# Side-chain substitutions in a minibinder against a DUF177 protein

The target was a DUF177 domain-containing protein from Campylobacterales.

Target sequence: MKIEFRKLPTVKKDFSTSLLSVKFEGTFCKISSTLAKFETTLRGTIECACCRCSETDTLDLDETFDFLVSDRVHKNEESEDLIIELNNDIIDFDEIIQSEVASFQSEYYLCDTCKENNEDFEKEF

Starting binder: NNMSEKEMEEYILRVIREFKKIYPKKKSKRITRRYVVYKARRYFKKRGLKNYDELIIKIASKI

In silico complex, binder last:
Amino acid sequence: MKIEFRKLPTVKKDFSTSLLSVKFEGTFCKISSTLAKFETTLRGTIECACCRCSETDTLDLDETFDFLVSDRVHKNEESEDLIIELNNDIIDFDEIIQSEVASFQSEYYLCDTCKENNEDFEKEF
Amino acid sequence: NNMSEKEMEEYILRVIREFKKIYPKKKSKRITRRYVVYKARRYFKKRGLKNYDELIIKIASKI
Repeated sequence: MKIEFRKLPTVKKDFSTSLLSVKFEGTFCKISSTLAKFETTLRGTIECACCRCSETDTLDLDETFDFLVSDRVHKNEESEDLIIELNNDIIDFDEIIQSEVASFQSEYYLCDTCKENNEDFEKEF
Repeated sequence: NNMSEKEMEEYILRVIREFKKIYPKKKSKRITRRYVVYKARRYFKKRGLKNYDELIIKIASKI
């Protein structure tokens, strides 16, 4: 699902989209000519593979994700929220989902077995 | 289309450093990972690179 930033409404609009086993839903609206507010959740399941042994695991997602989107560079001094800056005026919801999945996968980089083996091998070398 | 793995790693590390400069308050590791992953993926995709997610996840895991 893709939308143009310039076509975003000023009144909150509900959205719901999914990619694979992840549901991305919430509200969006423009809050200025250059900023839009997203108040969302990601829910579902994702897979990760250990980077050492390639063993697959399943991660459960149930996360709140509130953020801003801008069509230009903004100084972050005015907001404590994350600002995603667009390069091409396009909001790609699938790309946002994929980035959040990769972010969560970074918390589960090595499986428990490889974490134990990795420490042991490093100490021996 | 012509970035080595070392050059991609250097870019991701630079994104981490720039994040600290553009936010007025210290952010959690989760927020930092979100920013870094999003910026790096968009940049590498725009450059026409492939197979970059494993590298991004590896570096972001060390945040």

Every structure here was predicted, and every verdict on binding came from scoring those modelled interfaces, with nothing measured.

## 1. Ile31Leu

The first substitution, Ile31Leu in the binder's second helix, was predicted to be highly advantageous. Isoleucine had found no lasting partner, whereas leucine settled against target Leu82. The two are isomers, so the likely explanation was shape: leucine branches farther from the backbone, which also suits a helix. This variant became the template, the best design so far and the base for further changes.

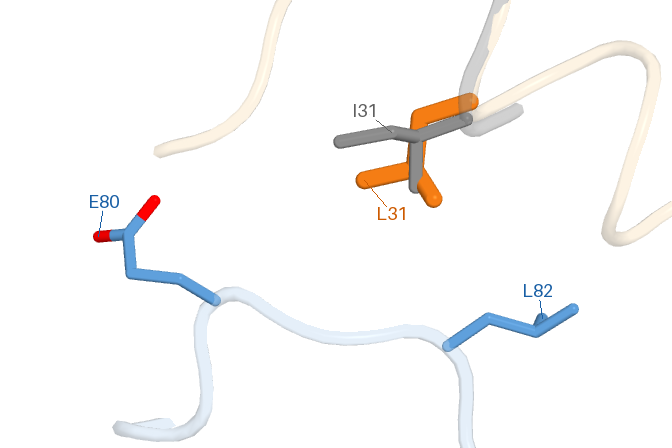
Ile31Leu near target Glu80 and Leu82, with the old side chain gray, the new one orange and target residues blue. Each close-up shows one of several predicted models, with close polar atoms joined by dashes; the text goes by what most predictions agree on, which may be fewer bonds.

## 2. Val37Ile

Val37Ile, farther along that helix, was far inferior by the score. Both side chains lay against target Ser99, Ala102 and Ser103, but the binder shifted, losing salt bridges from its Arg30 to target Glu107 and its Arg41 to target Glu95. Perhaps this particular template could not fit the extra carbon without moving. Valine stayed.

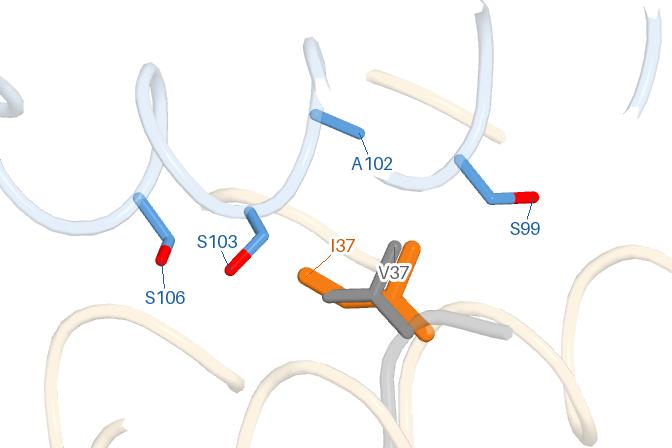
Val37Ile beside target Ser99, Ala102, Ser103 and Ser106.

## 3. Pro24Leu/Asp53Thr/Ile57Trp

Pro24Leu/Asp53Thr/Ile57Trp was predicted to be severely damaging and was dropped. Binder Pro24 and Asp53 had only grazed the target, while Ile57, in the third helix, had rested on target Ala102, Gln105 and Ser106. The variant could not be placed reliably. Tryptophan's bulk was a plausible cause, though its effect was not isolated.

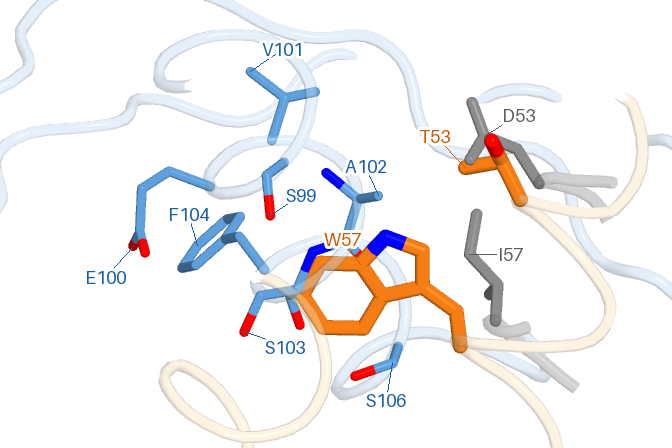
Ile57Trp and Asp53Thr laid onto the template's pose, near target residues including Ala102, Ser103 and Ser106.

## 4. Arg30Tyr

By the score, Arg30Tyr was inferior to the template. From the second helix, arginine had formed salt bridges with target Glu63 and Glu107; tyrosine leaned on target Phe104 instead. An aromatic contact apparently did not make up for a positive charge between acidic neighbours, and arginine was retained.

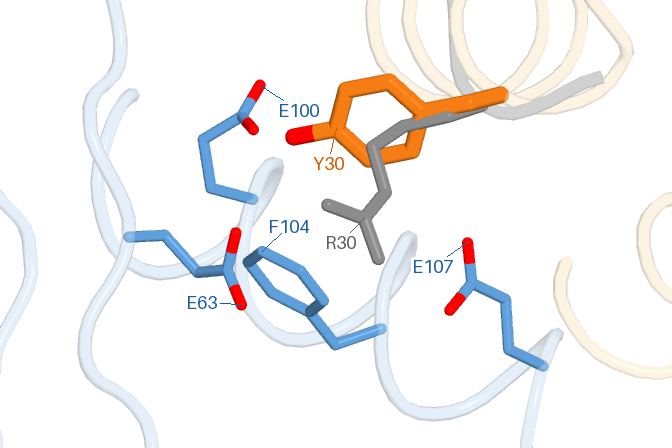
Arg30Tyr among target Glu63, Glu100, Phe104 and Glu107.

## 5. Ile22Arg/Ile59Val/Lys62Gly

Next came Ile22Arg/Ile59Val/Lys62Gly, which was predicted to be helpful. In the binder's first helix, Ile22 had merely brushed target Glu77. Arginine formed a salt bridge with target Glu85 and a hydrogen bond to the backbone of target His74. Binder positions 59 and 62 had no persistent contacts before or after, making arginine the likeliest contributor, though an unproven one. All three substitutions entered the template.

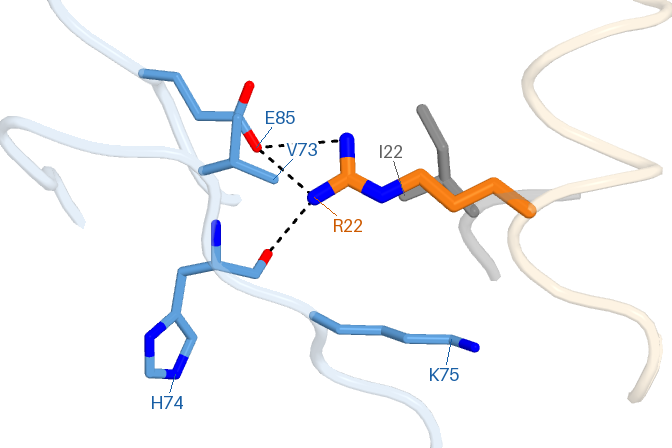
Ile22Arg with target Val73, His74, Lys75 and Glu85, the old binder laid onto the new pose.

## 6. Lys39Tyr/Lys46Glu/Lys58Arg

Replacing three lysines, Lys39Tyr/Lys46Glu/Lys58Arg gave a variant superior by the score. The second-helix lysines at 39 and 46 had scarcely reached the target. Now Tyr39 hydrogen-bonded to the target's strand backbone at Ile83 and Glu85, and Glu46 to target Asn87, while Arg58 gave up lysine's contact with target Tyr109.

Binder loop residues Tyr23 and Lys26 also gained hydrogen bonds to the backbone of target Asn76. Together, these polar contacts plausibly outweighed the losses, and the whole set was carried forward.

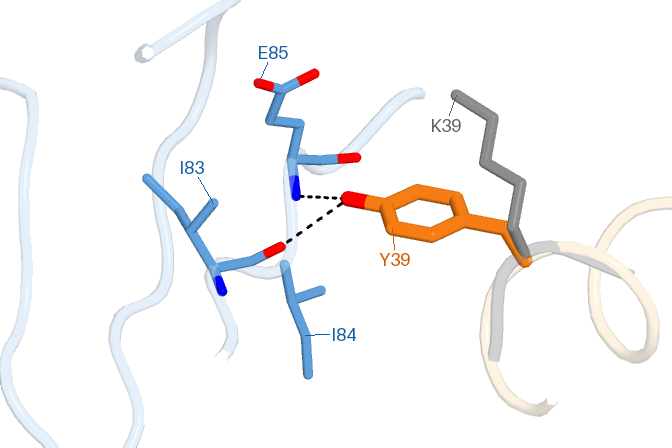
Lys39Tyr alongside target Ile83, Ile84 and Glu85.

## 7. Arg30Glu/Arg34His/Ile57Asn

Arg30Glu/Arg34His/Ile57Asn was predicted to be very harmful. In the template, Arg30 had paired with target Glu63 and Glu100, Arg34 had engaged target Phe65 and Glu100, and Ile57 had covered the target helix around Ala102. The variant yielded no dependable binding arrangement and was discarded. Charge repulsion, lost salt bridges and lost nonpolar packing could each have contributed.

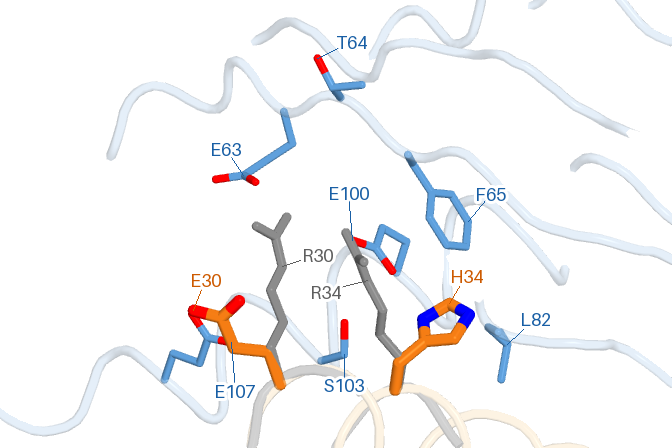
Arg34His and Arg30Glu laid onto the template's pose, near target residues including Glu63, Phe65 and Glu100.

## 8. Arg22Gln/Tyr39Leu/Arg42Lys

The combination Arg22Gln/Tyr39Leu/Arg42Lys scored as inferior and was set aside. Glutamine lost arginine's hold on target His74 and Glu85, and leucine, lacking a hydroxyl, lost tyrosine's bonds to the target strand. Lysine preserved position 42's hydrogen bond to the backbone of target Glu85, but not its packing against Asn87. The cost probably came from thinning this polar network.

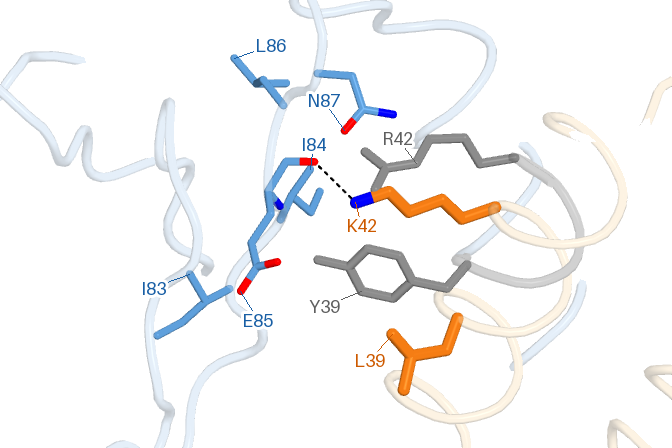
Arg42Lys and Tyr39Leu beside the target stretch from Ile83 to Asn87.

## 9. Arg34Phe

On its own, Arg34Phe was predicted to be damaging. The ring kept contact with target Phe65 and Glu100 and added Leu82, Ile84, Ile96 and Ser99. So why was more packing not enough? The salt bridge to target Glu100 disappeared, and binder Tyr23 left target Lys75 and Asn76. Those losses seemingly mattered more, and the template kept arginine.

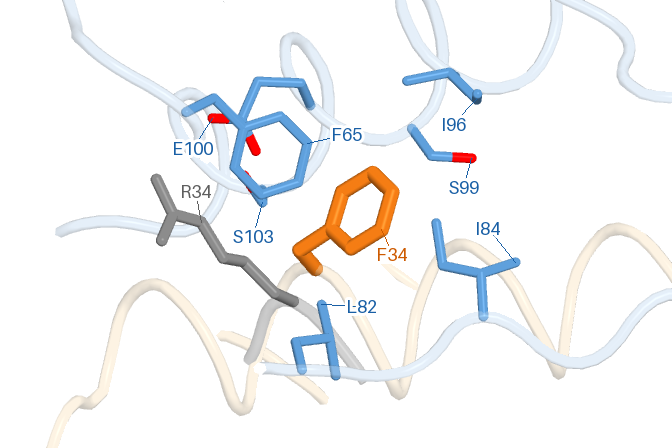
Arg34Phe among target residues including Phe65, Leu82, Ile84, Ile96 and Glu100.

## 10. Arg22Tyr/Ala60Phe/Ser61Ala

Arg22Tyr/Ala60Phe/Ser61Ala came out greatly inferior by the score. Tyrosine made neither of arginine's links to target His74 and Glu85. In the third helix, Phe60 met target Ser106 and Phe125, while position 61 exchanged target Ser106 and Tyr109 for Cys51. New packing at that end apparently could not offset the lost polar contacts, and the template stood.

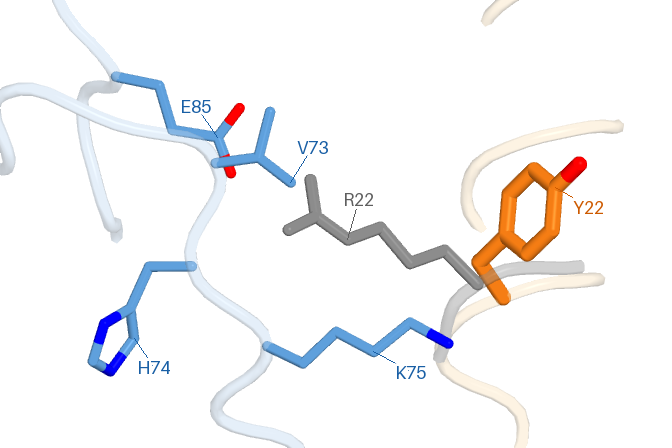
Arg22Tyr near target Val73, His74, Lys75 and Glu85.

## 11. Arg42Glu

The charge reversal Arg42Glu was predicted to be strongly harmful and was rejected. From the second helix, arginine had bonded to the backbone of target Glu85 and lain against Asn87. Glutamate held no stable contact, and the binder moved. Its carboxylate could not donate that hydrogen bond and may have been repelled by the acidic surface.

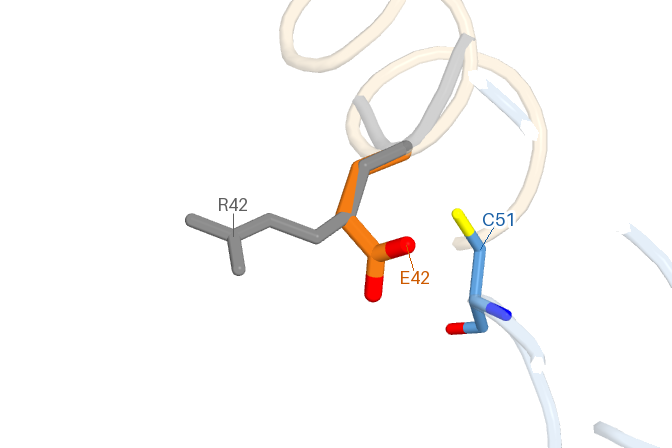
Arg42Glu with target Cys51, the old binder laid onto the new pose.

## 12. Arg33Tyr

With Arg33Tyr, the design was inferior by the score. This second-helix arginine had touched target Glu107, and tyrosine spread onto Ser103 and Ser106 as well. Meanwhile, binder Tyr23 lost target Lys75 and Asn76. Either that distant change or the removal of a positive charge beside a glutamate might have been responsible. Arginine remained.

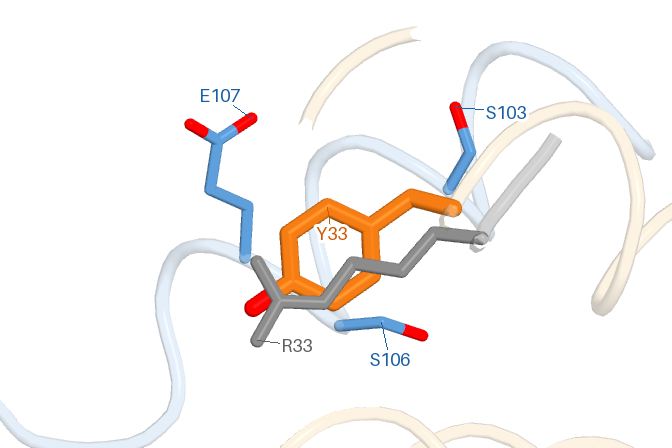
Arg33Tyr facing target Ser103, Ser106 and Glu107.

## 13. Val37Ile

Val37Ile returned on the updated template and was predicted to be tolerated, scoring about level with it. Isoleucine again took over valine's contacts with target Ser99, Ala102 and Ser103. Perhaps the polar contacts acquired since variant 2 now steadied the binder; either way, the substitution's effect depended on its background. With no clear gain, the template was unchanged.

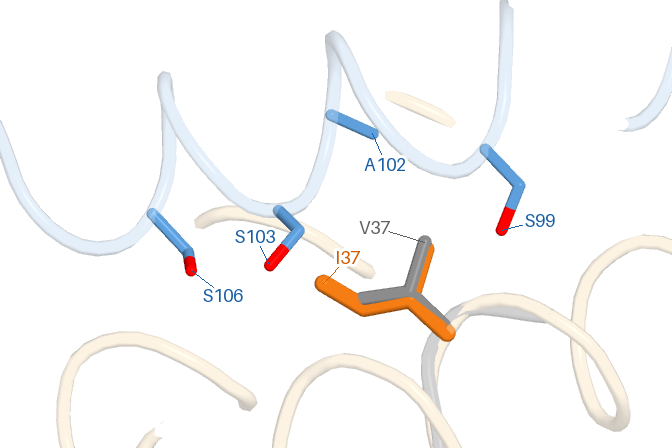
Val37Ile next to target Ser99, Ala102, Ser103 and Ser106.

## 14. Lys26Tyr/Arg33Lys/Arg34Met

Lys26Tyr/Arg33Lys/Arg34Met was predicted to be harmful. Binder Lys26 had paired with target Glu80 and bonded to the backbone of Asn76 and Ser79; tyrosine simply rested on target Leu82. Position 33 moved from target Glu107 to Ser103 and Ser106, and Met34 touched target Ser99 and Glu100 without a salt bridge. Trading charge pairs for packing again looked unfavorable, and nothing was kept.

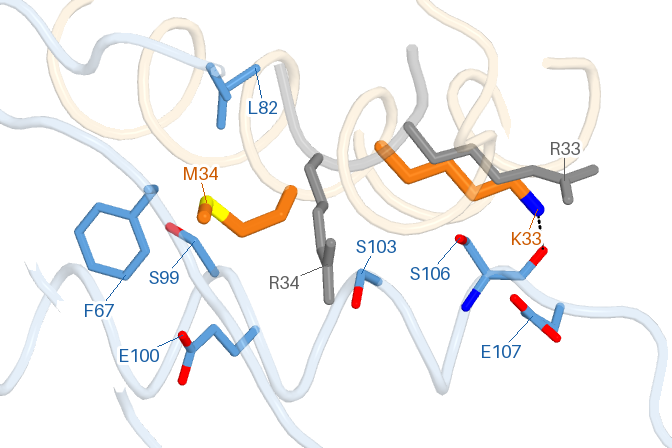
Arg34Met and Arg33Lys with target residues including Ser99, Glu100, Ser103, Ser106 and Glu107.

## 15. Tyr35Lys/Arg41His/Ile57Phe

The score marked Tyr35Lys/Arg41His/Ile57Phe as far inferior. Binder Tyr35 had sat against target Leu82, Arg41 had engaged target Glu95, Gln98 and Ser99, and Ile57 had packed farther along the same target helix. No trustworthy complex emerged, so there were no new contacts from which to apportion blame. The template was retained.

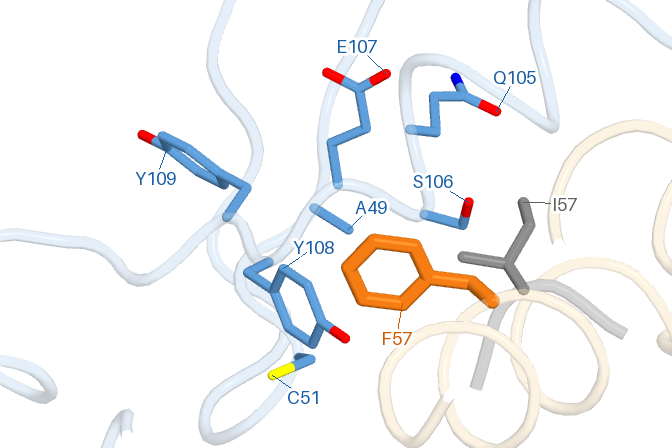
Ile57Phe near target residues including Gln105, Ser106 and Tyr109.

## 16. Arg22His/Tyr23Glu/Arg34Phe

Arg22His/Tyr23Glu/Arg34Phe was predicted to be highly damaging and went no further. Binder Arg22 and Tyr23 had held the target loop from His74 to Asn76, but their replacements only skimmed that loop, and binder Lys26 lost its former bonds too. Phe34 again packed broadly without a salt bridge. The drop exceeded that for Arg34Phe alone, suggesting an added cost from position 22, 23 or both.

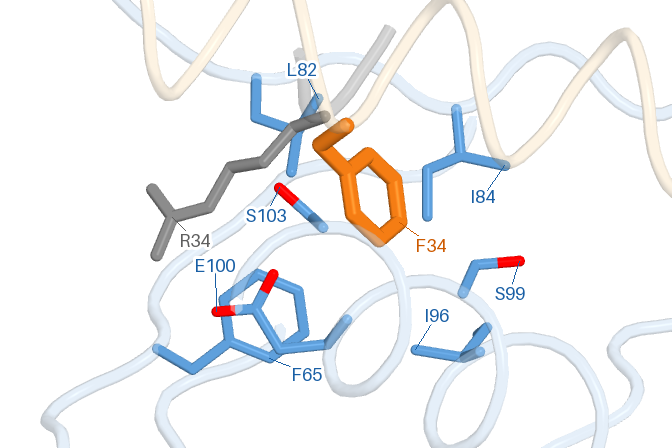
Arg34Phe amid target residues including Phe65, Leu82, Ile84, Ser99 and Glu100.

## 17. Tyr35Met

The single substitution Tyr35Met was inferior by the score. Both second-helix side chains met target Leu82, so the local contact did not explain the result. Binder Tyr23 and Lys26 lost their hydrogen bonds to target Asn76, hinting that the ring had helped position the neighbouring loop. Tyrosine stayed.

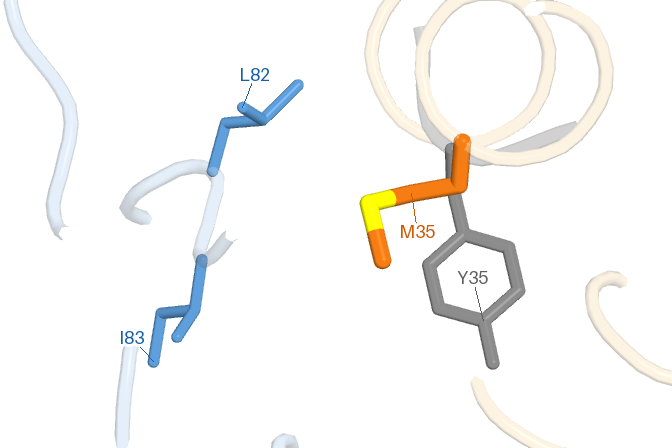
Tyr35Met beside target Leu82 and Ile83.

## 18. Tyr23Phe/Arg30Ala/Arg41Asn

Tyr23Phe/Arg30Ala/Arg41Asn was predicted to be damaging and was not adopted. Phe23 hardly reached target Asn76, where tyrosine had made a hydrogen bond. Ala30 lost the salt bridges to target Glu63 and Glu100, and Asn41 kept only faint contact with target Glu95 and Gln98. Each substitution removed polar interactions, so any of them could have contributed.

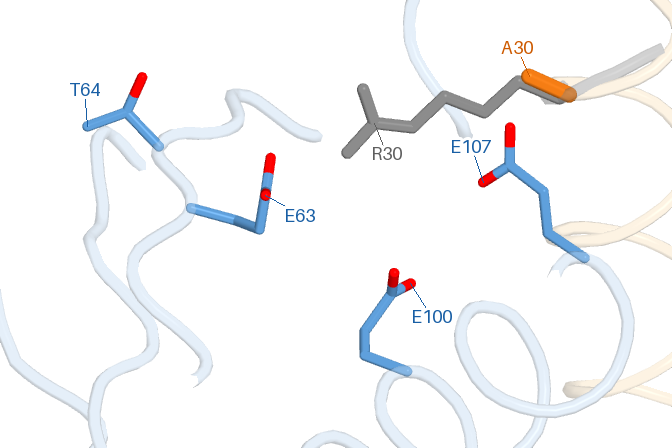
Arg30Ala near target Glu63, Thr64, Glu100 and Glu107.

## 19. Leu31Ile/Tyr39Lys/Glu46Lys

Leu31Ile/Tyr39Lys/Glu46Lys, which restored three starting residues, was inferior by a wide margin in the score. Isoleucine lost leucine's packing against target Glu80 and Leu82. Lys39 formed a salt bridge with target Glu85 in place of tyrosine's backbone bonds, and Lys46 lost the hydrogen bond to target Asn87. Extra positive charge was apparently no replacement for fit, and the template stood.

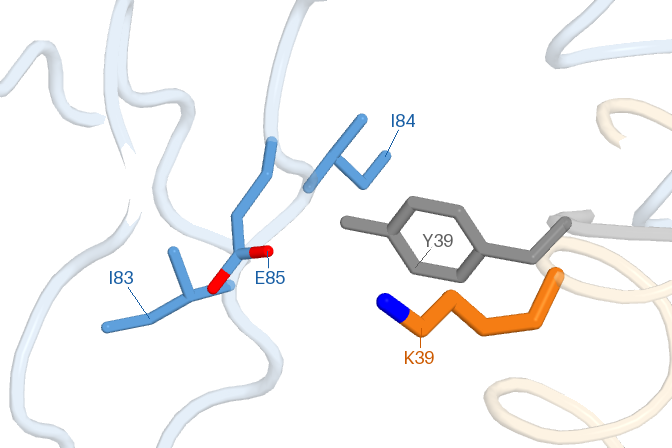
Tyr39Lys alongside target Ile83, Ile84 and Glu85.

## What the predictions favored

The best design overall was variant 6, far superior to the start by the score and with a confidently predicted interface. It carried Ile22Arg/Ile31Leu/Lys39Tyr/Lys46Glu/Lys58Arg/Ile59Val/Lys62Gly.

Final binder: NNMSEKEMEEYILRVIREFKKRYPKKKSKRLTRRYVVYYARRYFKERGLKNYDELIIRVASGI

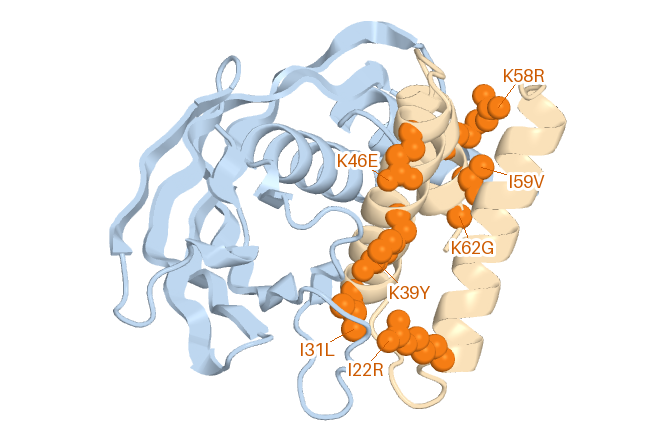
The whole final complex, with the target pale blue, the binder pale orange and side chains that differ from the start as orange spheres.

Against this acidic site, the predictions favored long, positive side chains within reach of glutamates. On the binder's second helix, which carried most of the interface, Arg30, Arg33 and Arg34 faced the target patch of Glu63, Glu100 and Glu107, while Arg41 and Lys45 paired with target Glu95.

They also favored hydrogen bonds to the target's backbone, from binder Arg22, Tyr23 and Lys26 along the target loop and from Tyr39 and Arg42 along the adjoining strand. Nearby, binder Glu46 bonded to target Asn87.

For packing, the preferred binder residues were leucine at 31 and tyrosine at 35, both against target Leu82. Binder Tyr38 lay between target Ile84 and Ser99, and the compact Val37, Ile57 and Ser61 lined the target helix. Every variant that replaced Ile57 lost its reliable placement, although each carried other substitutions too.

The predictions argued against a negative charge at binder position 42, against aromatic rings in place of the arginines at 30, 33 and 34, and against extra packing that came at the expense of salt bridges or the hold on the target loop around Asn76.